Mutating a minibinder against an Enterobacterales inner membrane protein

The target is an inner membrane protein from Enterobacterales, possibly a single domain of it: MPLIPLREVAGWEHDLHAAMNNIQDEIDLVGESAASIDAYAATDPAECFAVLSEYFFSAPELFAPRFPALWQRFCHFYRQDPLARRRENGLQDEGDRRIVH

The starting binder is: PSREERLRERSEHLYRFFLRQLREQGIEADEDELEARKRAIVEEALEELKGVESDREFHRVSGKARARIQMMFAAVFQAANA

The predicted pose of the binder on its target:
Amino acid sequence: MPLIPLREVAGWEHDLHAAMNNIQDEIDLVGESAASIDAYAATDPAECFAVLSEYFFSAPELFAPRFPALWQRFCHFYRQDPLARRRENGLQDEGDRRIVH
Amino acid sequence: PSREERLRERSEHLYRFFLRQLREQGIEADEDELEARKRAIVEEALEELKGVESDREFHRVSGKARARIQMMFAAVFQAANA
């Protein structure tokens, strides 16, 4: 497990294992090639953390609704909110387009 | 691909992904130092891989290497966003 305060380790382990089970259930249902998250995420907690860290930055709109407890933990861990950042950029772009005319 | 090739590629992929995130966020870091640390992590993992004979152990060794790379970048993000 990465740099996580000792008092938070049990909660992280619980939430990571729940995510691993959720990911494995999708793989079992649709197969690895059709699954939405890299199957390595279901193989080991460290791989799960690493794969979900990629999605944290690259696909926050996929991550946040699917794993809301982990989403909050990742935002605190990385001290940023990529979903809010994307919404601000998207709103700014739409506003600029409508305002600029 | 061999276990060695898979470990190298998955580690390199994660490294390049995080480096891109730093650049996109405008966070400056000593990229030569980061690459040297990534190389050391991968070399240690490849040495550990020599004793691995199961997929379960492969995922443990690979996951450990990728976690070490992630932790390296997490420290940079945490310092920049303190």

All structures and outcomes here are computed predictions, and none has been confirmed by experiment.

The first candidate is Q21E/Q78R. Binder Gln21, in helix 1, rests against target Phe57, while binder Gln78, in helix 3, hydrogen bonds with target Phe77 and Arg79. Carrying both mutations, the binder is predicted to bind better and becomes the current lead. Glu21 adds a salt bridge to target Arg85. Arg78 keeps the hydrogen bonds and lies against target Phe77, though near the like-charged Arg79. Either new contact could contribute.

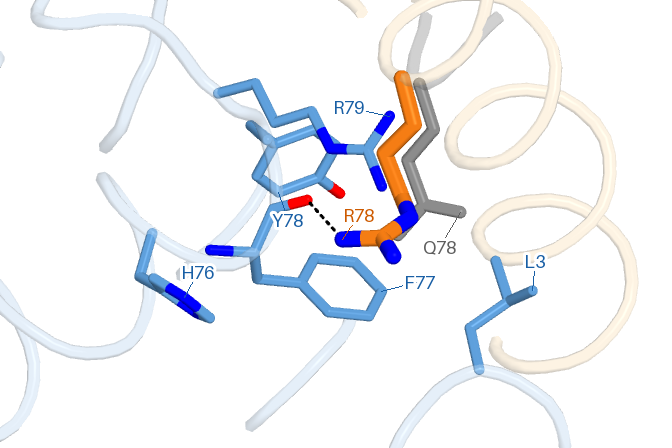
Q78R beside target Phe77 and Arg79, with the old side chain gray, the new one orange and target residues blue. Only one of the repeated predictions is pictured each time, with dashes for its possible hydrogen bonds; the description keeps to bonds found in a majority of the models.

R60K/A74G changes helix 3, where Arg60 grazes target Asp44 and Ala74 sits against target Phe77 and Tyr78. With this pair, predicted binding improves, and both are kept. Lys60 forms a salt bridge with Asp44, while Gly74 largely gives up the aromatic contacts. Charge pairing or relief of crowding may help, but the two cannot be separated.

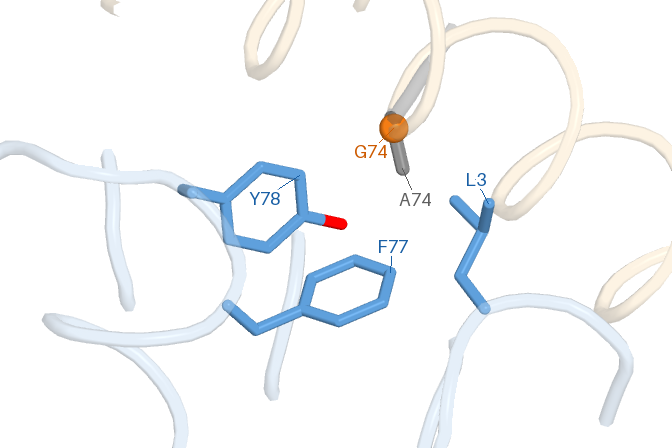
A74G near target Leu3, Phe77 and Tyr78.

Next comes F18L/R66L. Binder Phe18 touches target Ser53 and Phe57, and binder Arg66 pairs with target Glu47 and Glu54 while touching Ala50. In the prediction, the change appears neutral, so the current lead stays. Leu18 still reaches Phe57 and Leu66 still reaches Ala50, suggesting that nonpolar contact can suffice without those salt bridges.

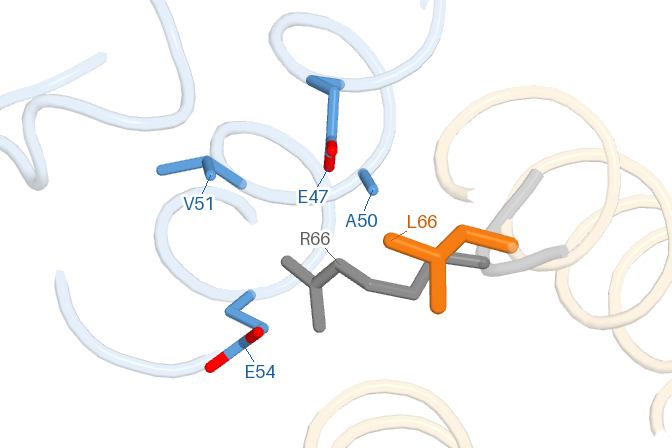
R66L among target Glu47, Ala50 and Glu54.

Q70A shortens a helix 3 glutamine that touches target Phe49 and hydrogen bonds to target Ser53 and Tyr78. There is reason to expect stronger binding, and this becomes the current lead. Ala70 retains only the Phe49 contact, while binder Phe18 now meets target Tyr78. Burying an amide costs its interactions with water, so a methyl group may suit this aromatic patch better.

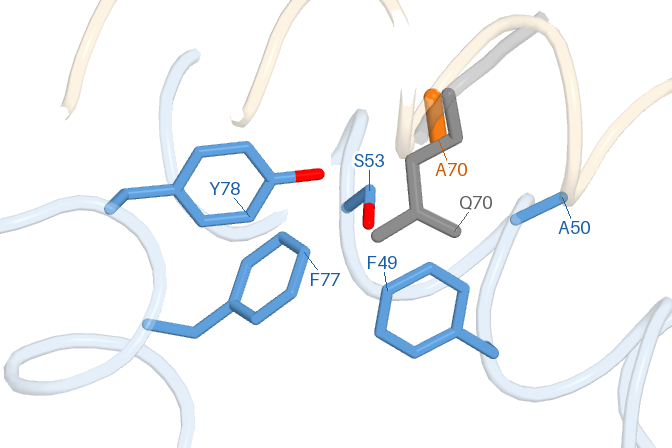
Q70A facing target Phe49, Ser53 and Tyr78.

F18Q replaces the helix 1 ring that lies against target Phe57 and Tyr78. The variant is predicted to associate as readily as the current lead and is not kept. Gln18 hydrogen bonds to Tyr78, perhaps making up for the lost packing.

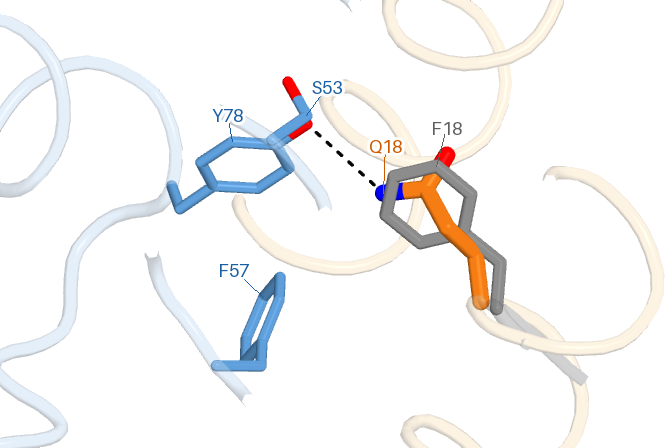
F18Q beside target Ser53, Phe57 and Tyr78.

F17Y/Q25W alters helix 1, where Phe17 covers target Glu54, Phe57 and Ser58, and Gln25 hydrogen bonds to target Gln80. Modeling suggests a large loss of affinity, and the pair is dropped. Tyr17 keeps its packing and adds hydrogen bonds, while Trp25 spreads over target Phe57, Gln80, Pro82 and Arg85. Binder Glu21 loses its salt bridge, and contact with target Arg79 thins. The added bulk may unsettle this end of the interface, though neither mutation can be blamed alone.

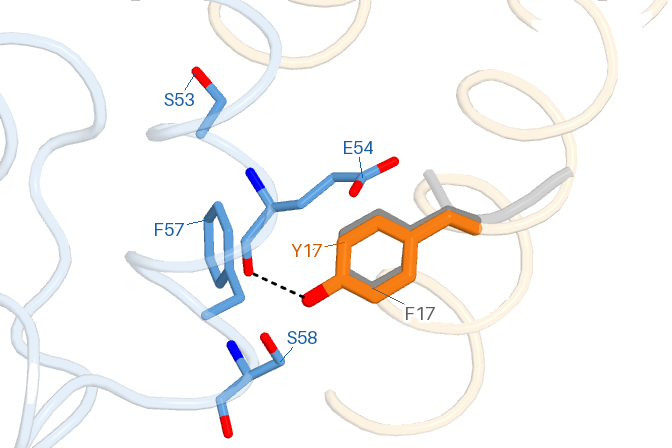
F17Y against target Glu54, Phe57 and Ser58.

E21R/K60R changes the binder residues that form salt bridges with target Arg85 and Asp44, respectively. Carrying these mutations, the binder is unchanged in predicted binding, and the current lead stands. Both bridges disappear, although Arg21 still touches target Phe57 and binder Arg66 regains a bridge to target Glu54. Neither lost pairing seems indispensable.

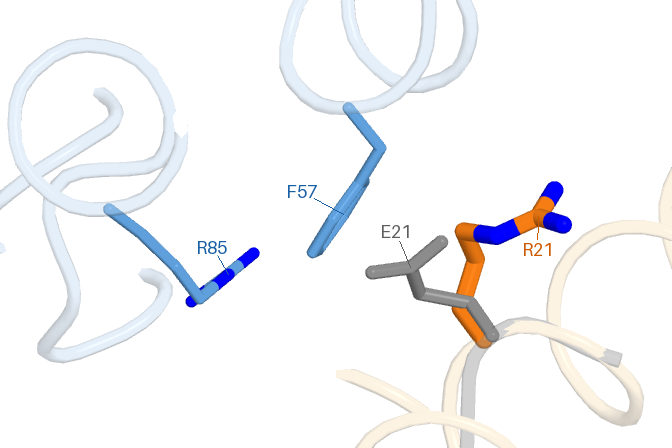
E21R near target Phe57 and Arg85.

E21R/A67L combines that charge reversal with a larger side chain at binder Ala67, which only brushes target Ala46, Phe49 and Ala50. With this pair, predicted binding weakens sharply, and it is discarded. The binder docks differently, with Arg21 pairing with target Glu54 and Leu67 meeting target Glu13, Leu16, Pro45 and Phe49. The new placement probably fits less well, but which mutation drives it is unclear.

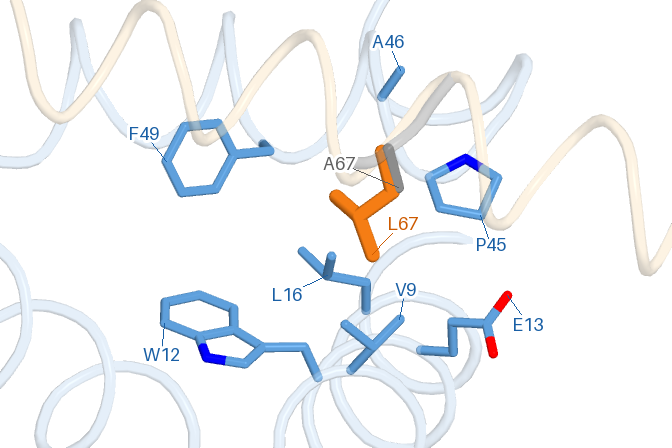
A67L with target Glu13, Leu16, Pro45 and Phe49, the old binder overlaid on the new pose.

G63V/F77I lies in helix 3. The backbone of Gly63 hydrogen bonds to target Glu47, and binder Phe77 leans on target Phe57 and Tyr78. In the prediction, the pair appears to compromise binding and is set aside. Ile77 keeps both partners, while Val63 presses against target Asp44, Ala46 and Glu47 without the hydrogen bond. Binder Arg6 and Arg10 lose their links to target Tyr40 and Asp38, respectively, so valine may be obstructing a close approach, though Ile77 could share responsibility.

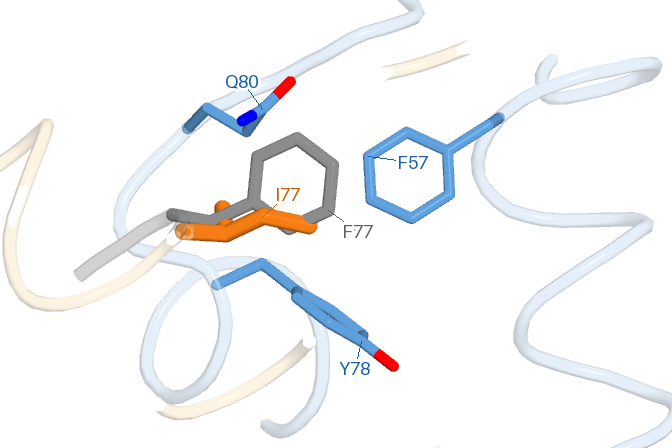
F77I beside target Phe57, Tyr78 and Gln80.

R10D/G63R changes the same glycine along with Arg10, a helix 1 residue that bridges to target Asp38 and Glu47 and touches Tyr40. There is reason to expect much weaker binding, so the current lead remains. Asp10 finds no lasting partner, and Arg63 pairs with target Asp44 but loses the backbone bond. Plausibly, an acid is repelled by this acidic patch, arginine crowds the glycine site, or both.

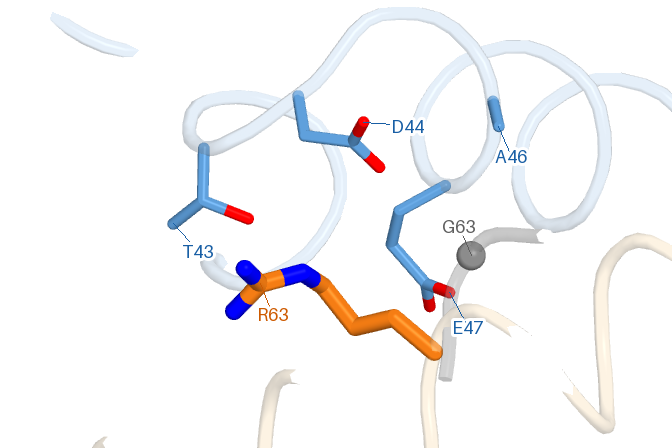
G63R among target Thr43, Asp44, Ala46 and Glu47.

F58Y/K64R makes two conservative changes in helix 3, where Phe58 contacts target Tyr40 and Lys64 skims target Ala46. The variant is predicted to associate about as readily as the current lead and is not adopted. Tyr58 adds a hydrogen bond to Tyr40, and Arg64 remains peripheral. Binder Arg6 loses its own bond to Tyr40, so gains and losses may cancel.

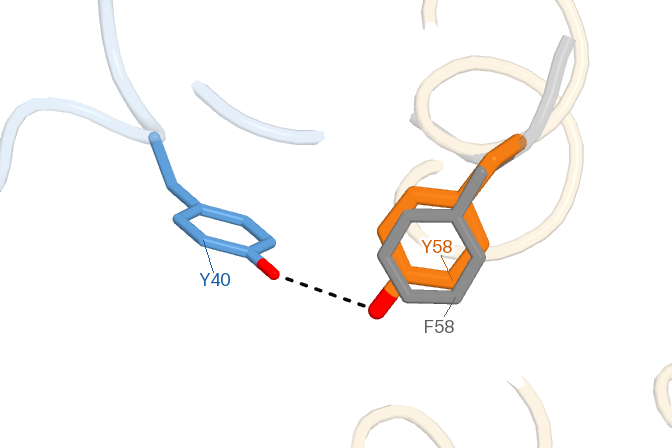
F58Y next to target Tyr40.

F17I/F77S removes two binder rings, one against target Glu54, Phe57 and Ser58, the other against target Phe57 and Tyr78. Modeling suggests that affinity is retained, and the current lead is unchanged. Ile17 touches only Glu54, while Ser77 hydrogen bonds to target Gln80 and the Tyr78 backbone. These polar contacts may compensate for reduced packing.

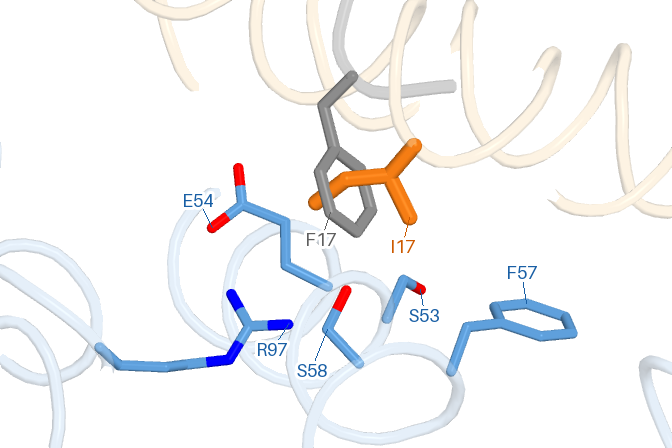
F17I near target Glu54, Phe57 and Ser58.

A67W/N81D changes the lightly engaged binder Ala67 and, farther along helix 3, Asn81, which hydrogen bonds to the backbone of target Arg79. Carrying both, the binder is predicted to bind about as before, and neither is kept. Trp67 lies on target Ala46 and Phe49, and Asp81 touches Arg79 without the hydrogen bond. Position 67 apparently has room for a large ring.

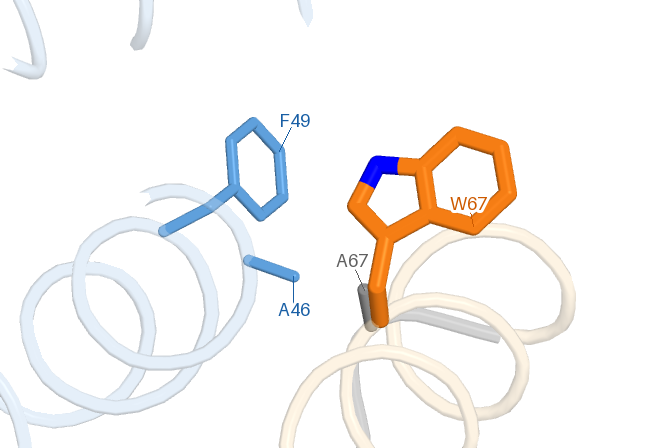
A67W against target Ala46 and Phe49.

R78Q restores the binder's original glutamine in place of an arginine that hydrogen bonds with target His76, Phe77 and Arg79. With this reversal, predicted binding holds steady, and the current lead keeps Arg78. Gln78 preserves the bonds to Phe77 and Arg79, which may be all this position needs. This hints that Q21E mattered more in the first candidate, although the background has since changed.

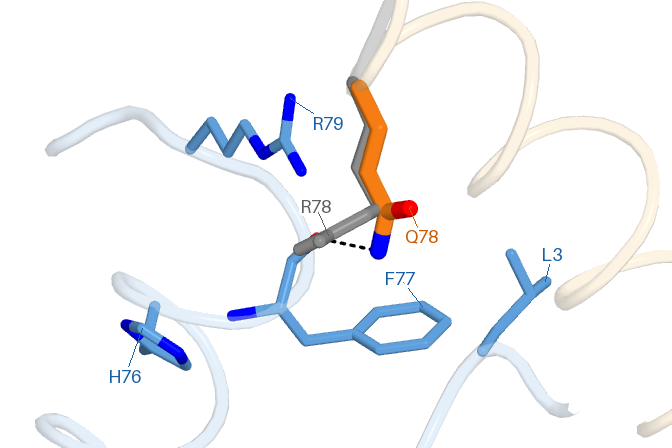
R78Q beside target His76, Phe77 and Arg79.

F58W enlarges the binder ring that rests on target Tyr40. In the prediction it appears neutral, and it is not carried forward. Trp58 keeps the same partner, while binder Ser62 loses its hydrogen bond to target Glu47. Extra ring area seems to offer little here.

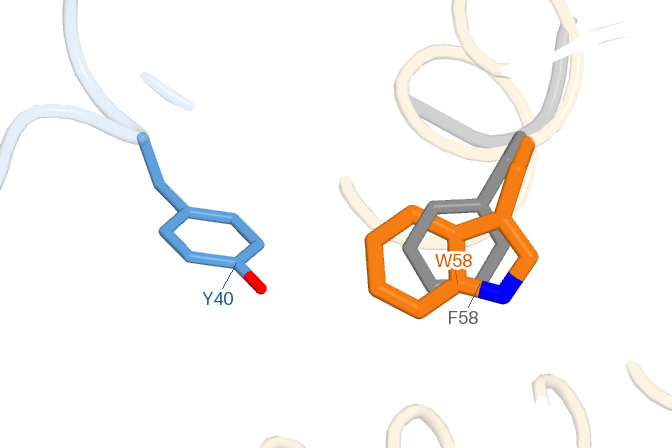
F58W alongside target Tyr40.

H13G/A67L removes a helix 1 histidine that hydrogen bonds to target Glu54 and again enlarges binder Ala67. There is reason to expect neither stronger nor weaker binding, so the current lead stays. Gly13 has no stable contact, and Leu67 reaches target Met1, Ala46 and Phe49. Since A67L and E21R are each tolerated in other pairings, their joint loss probably depends on the combination.

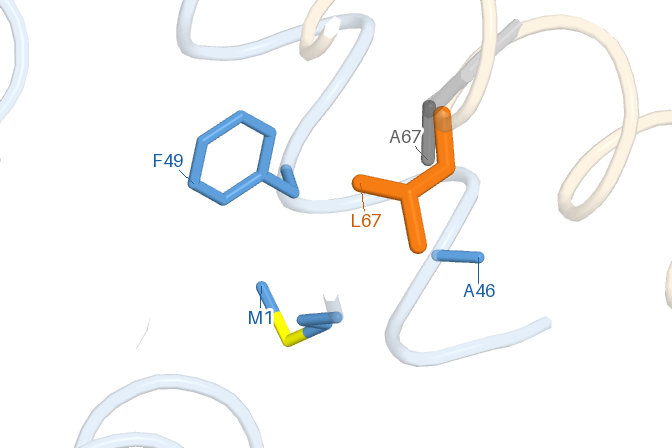
A67L near target Met1, Ala46 and Phe49.

R78Q/A82P repeats the glutamine reversal and changes the binder's terminal Ala82, which scarcely reaches target Arg79. The variant is predicted to associate as readily as the current lead and does not replace it. Gln78 bonds as before, Pro82 stays marginal, and binder Asn81 lets go of Arg79, suggesting that the tip of the chain contributes little.

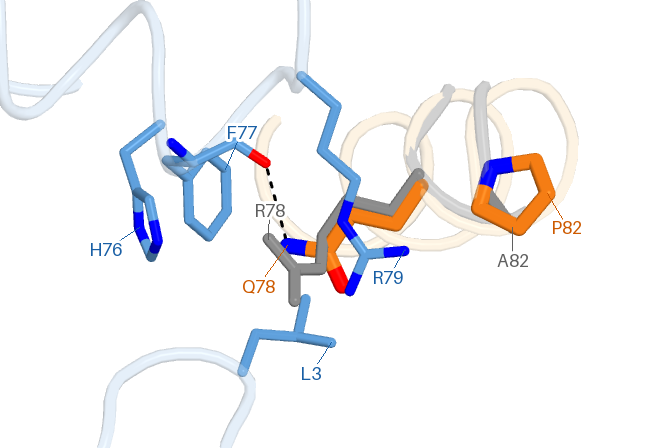
R78Q/A82P with target His76, Phe77 and Arg79.

The best design overall is the fourth candidate, which carries Q21E/R60K/Q70A/A74G/Q78R and is predicted to bind far better than the starting binder, with a confidently modelled interface. Its sequence is: PSREERLRERSEHLYRFFLRELREQGIEADEDELEARKRAIVEEALEELKGVESDREFHKVSGKARARIAMMFGAVFRAANA

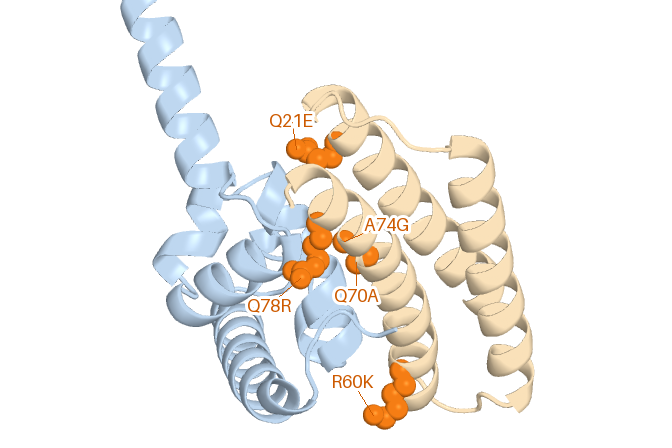
The whole final complex, with the target pale blue, the binder pale orange and side chains that differ from the start as orange spheres.

The predictions favor a binder whose helices 1 and 3 span an acidic patch and an aromatic patch. Opposite target Asp38, Asp44 and Glu47, they favor keeping the positive Arg10 and the tiny Gly63, although the evidence comes from paired mutations. Nearby target Tyr40 accepts any of the three aromatic residues tried at binder position 58.

Opposite target Phe49, Phe77 and Tyr78, the predictions favor small side chains: binder Ala70 gives the only gain traced to a single mutation, and Gly74 arrives in a favorable pair. Binder Phe17, Phe18 and Phe77 surround target Phe57 but tolerate some smaller residues that keep packing or add hydrogen bonds. Binder Glu21, Lys60 and Arg78 also come from favorable pairs, yet none appears essential.

The combinations to avoid, according to the predictions, are Tyr17 with Trp25, Arg21 with Leu67, and those that enlarge position 63 or make position 10 acidic. For this target, a close fit appears to matter more to predicted binding than extra hydrogen bonds or bulk.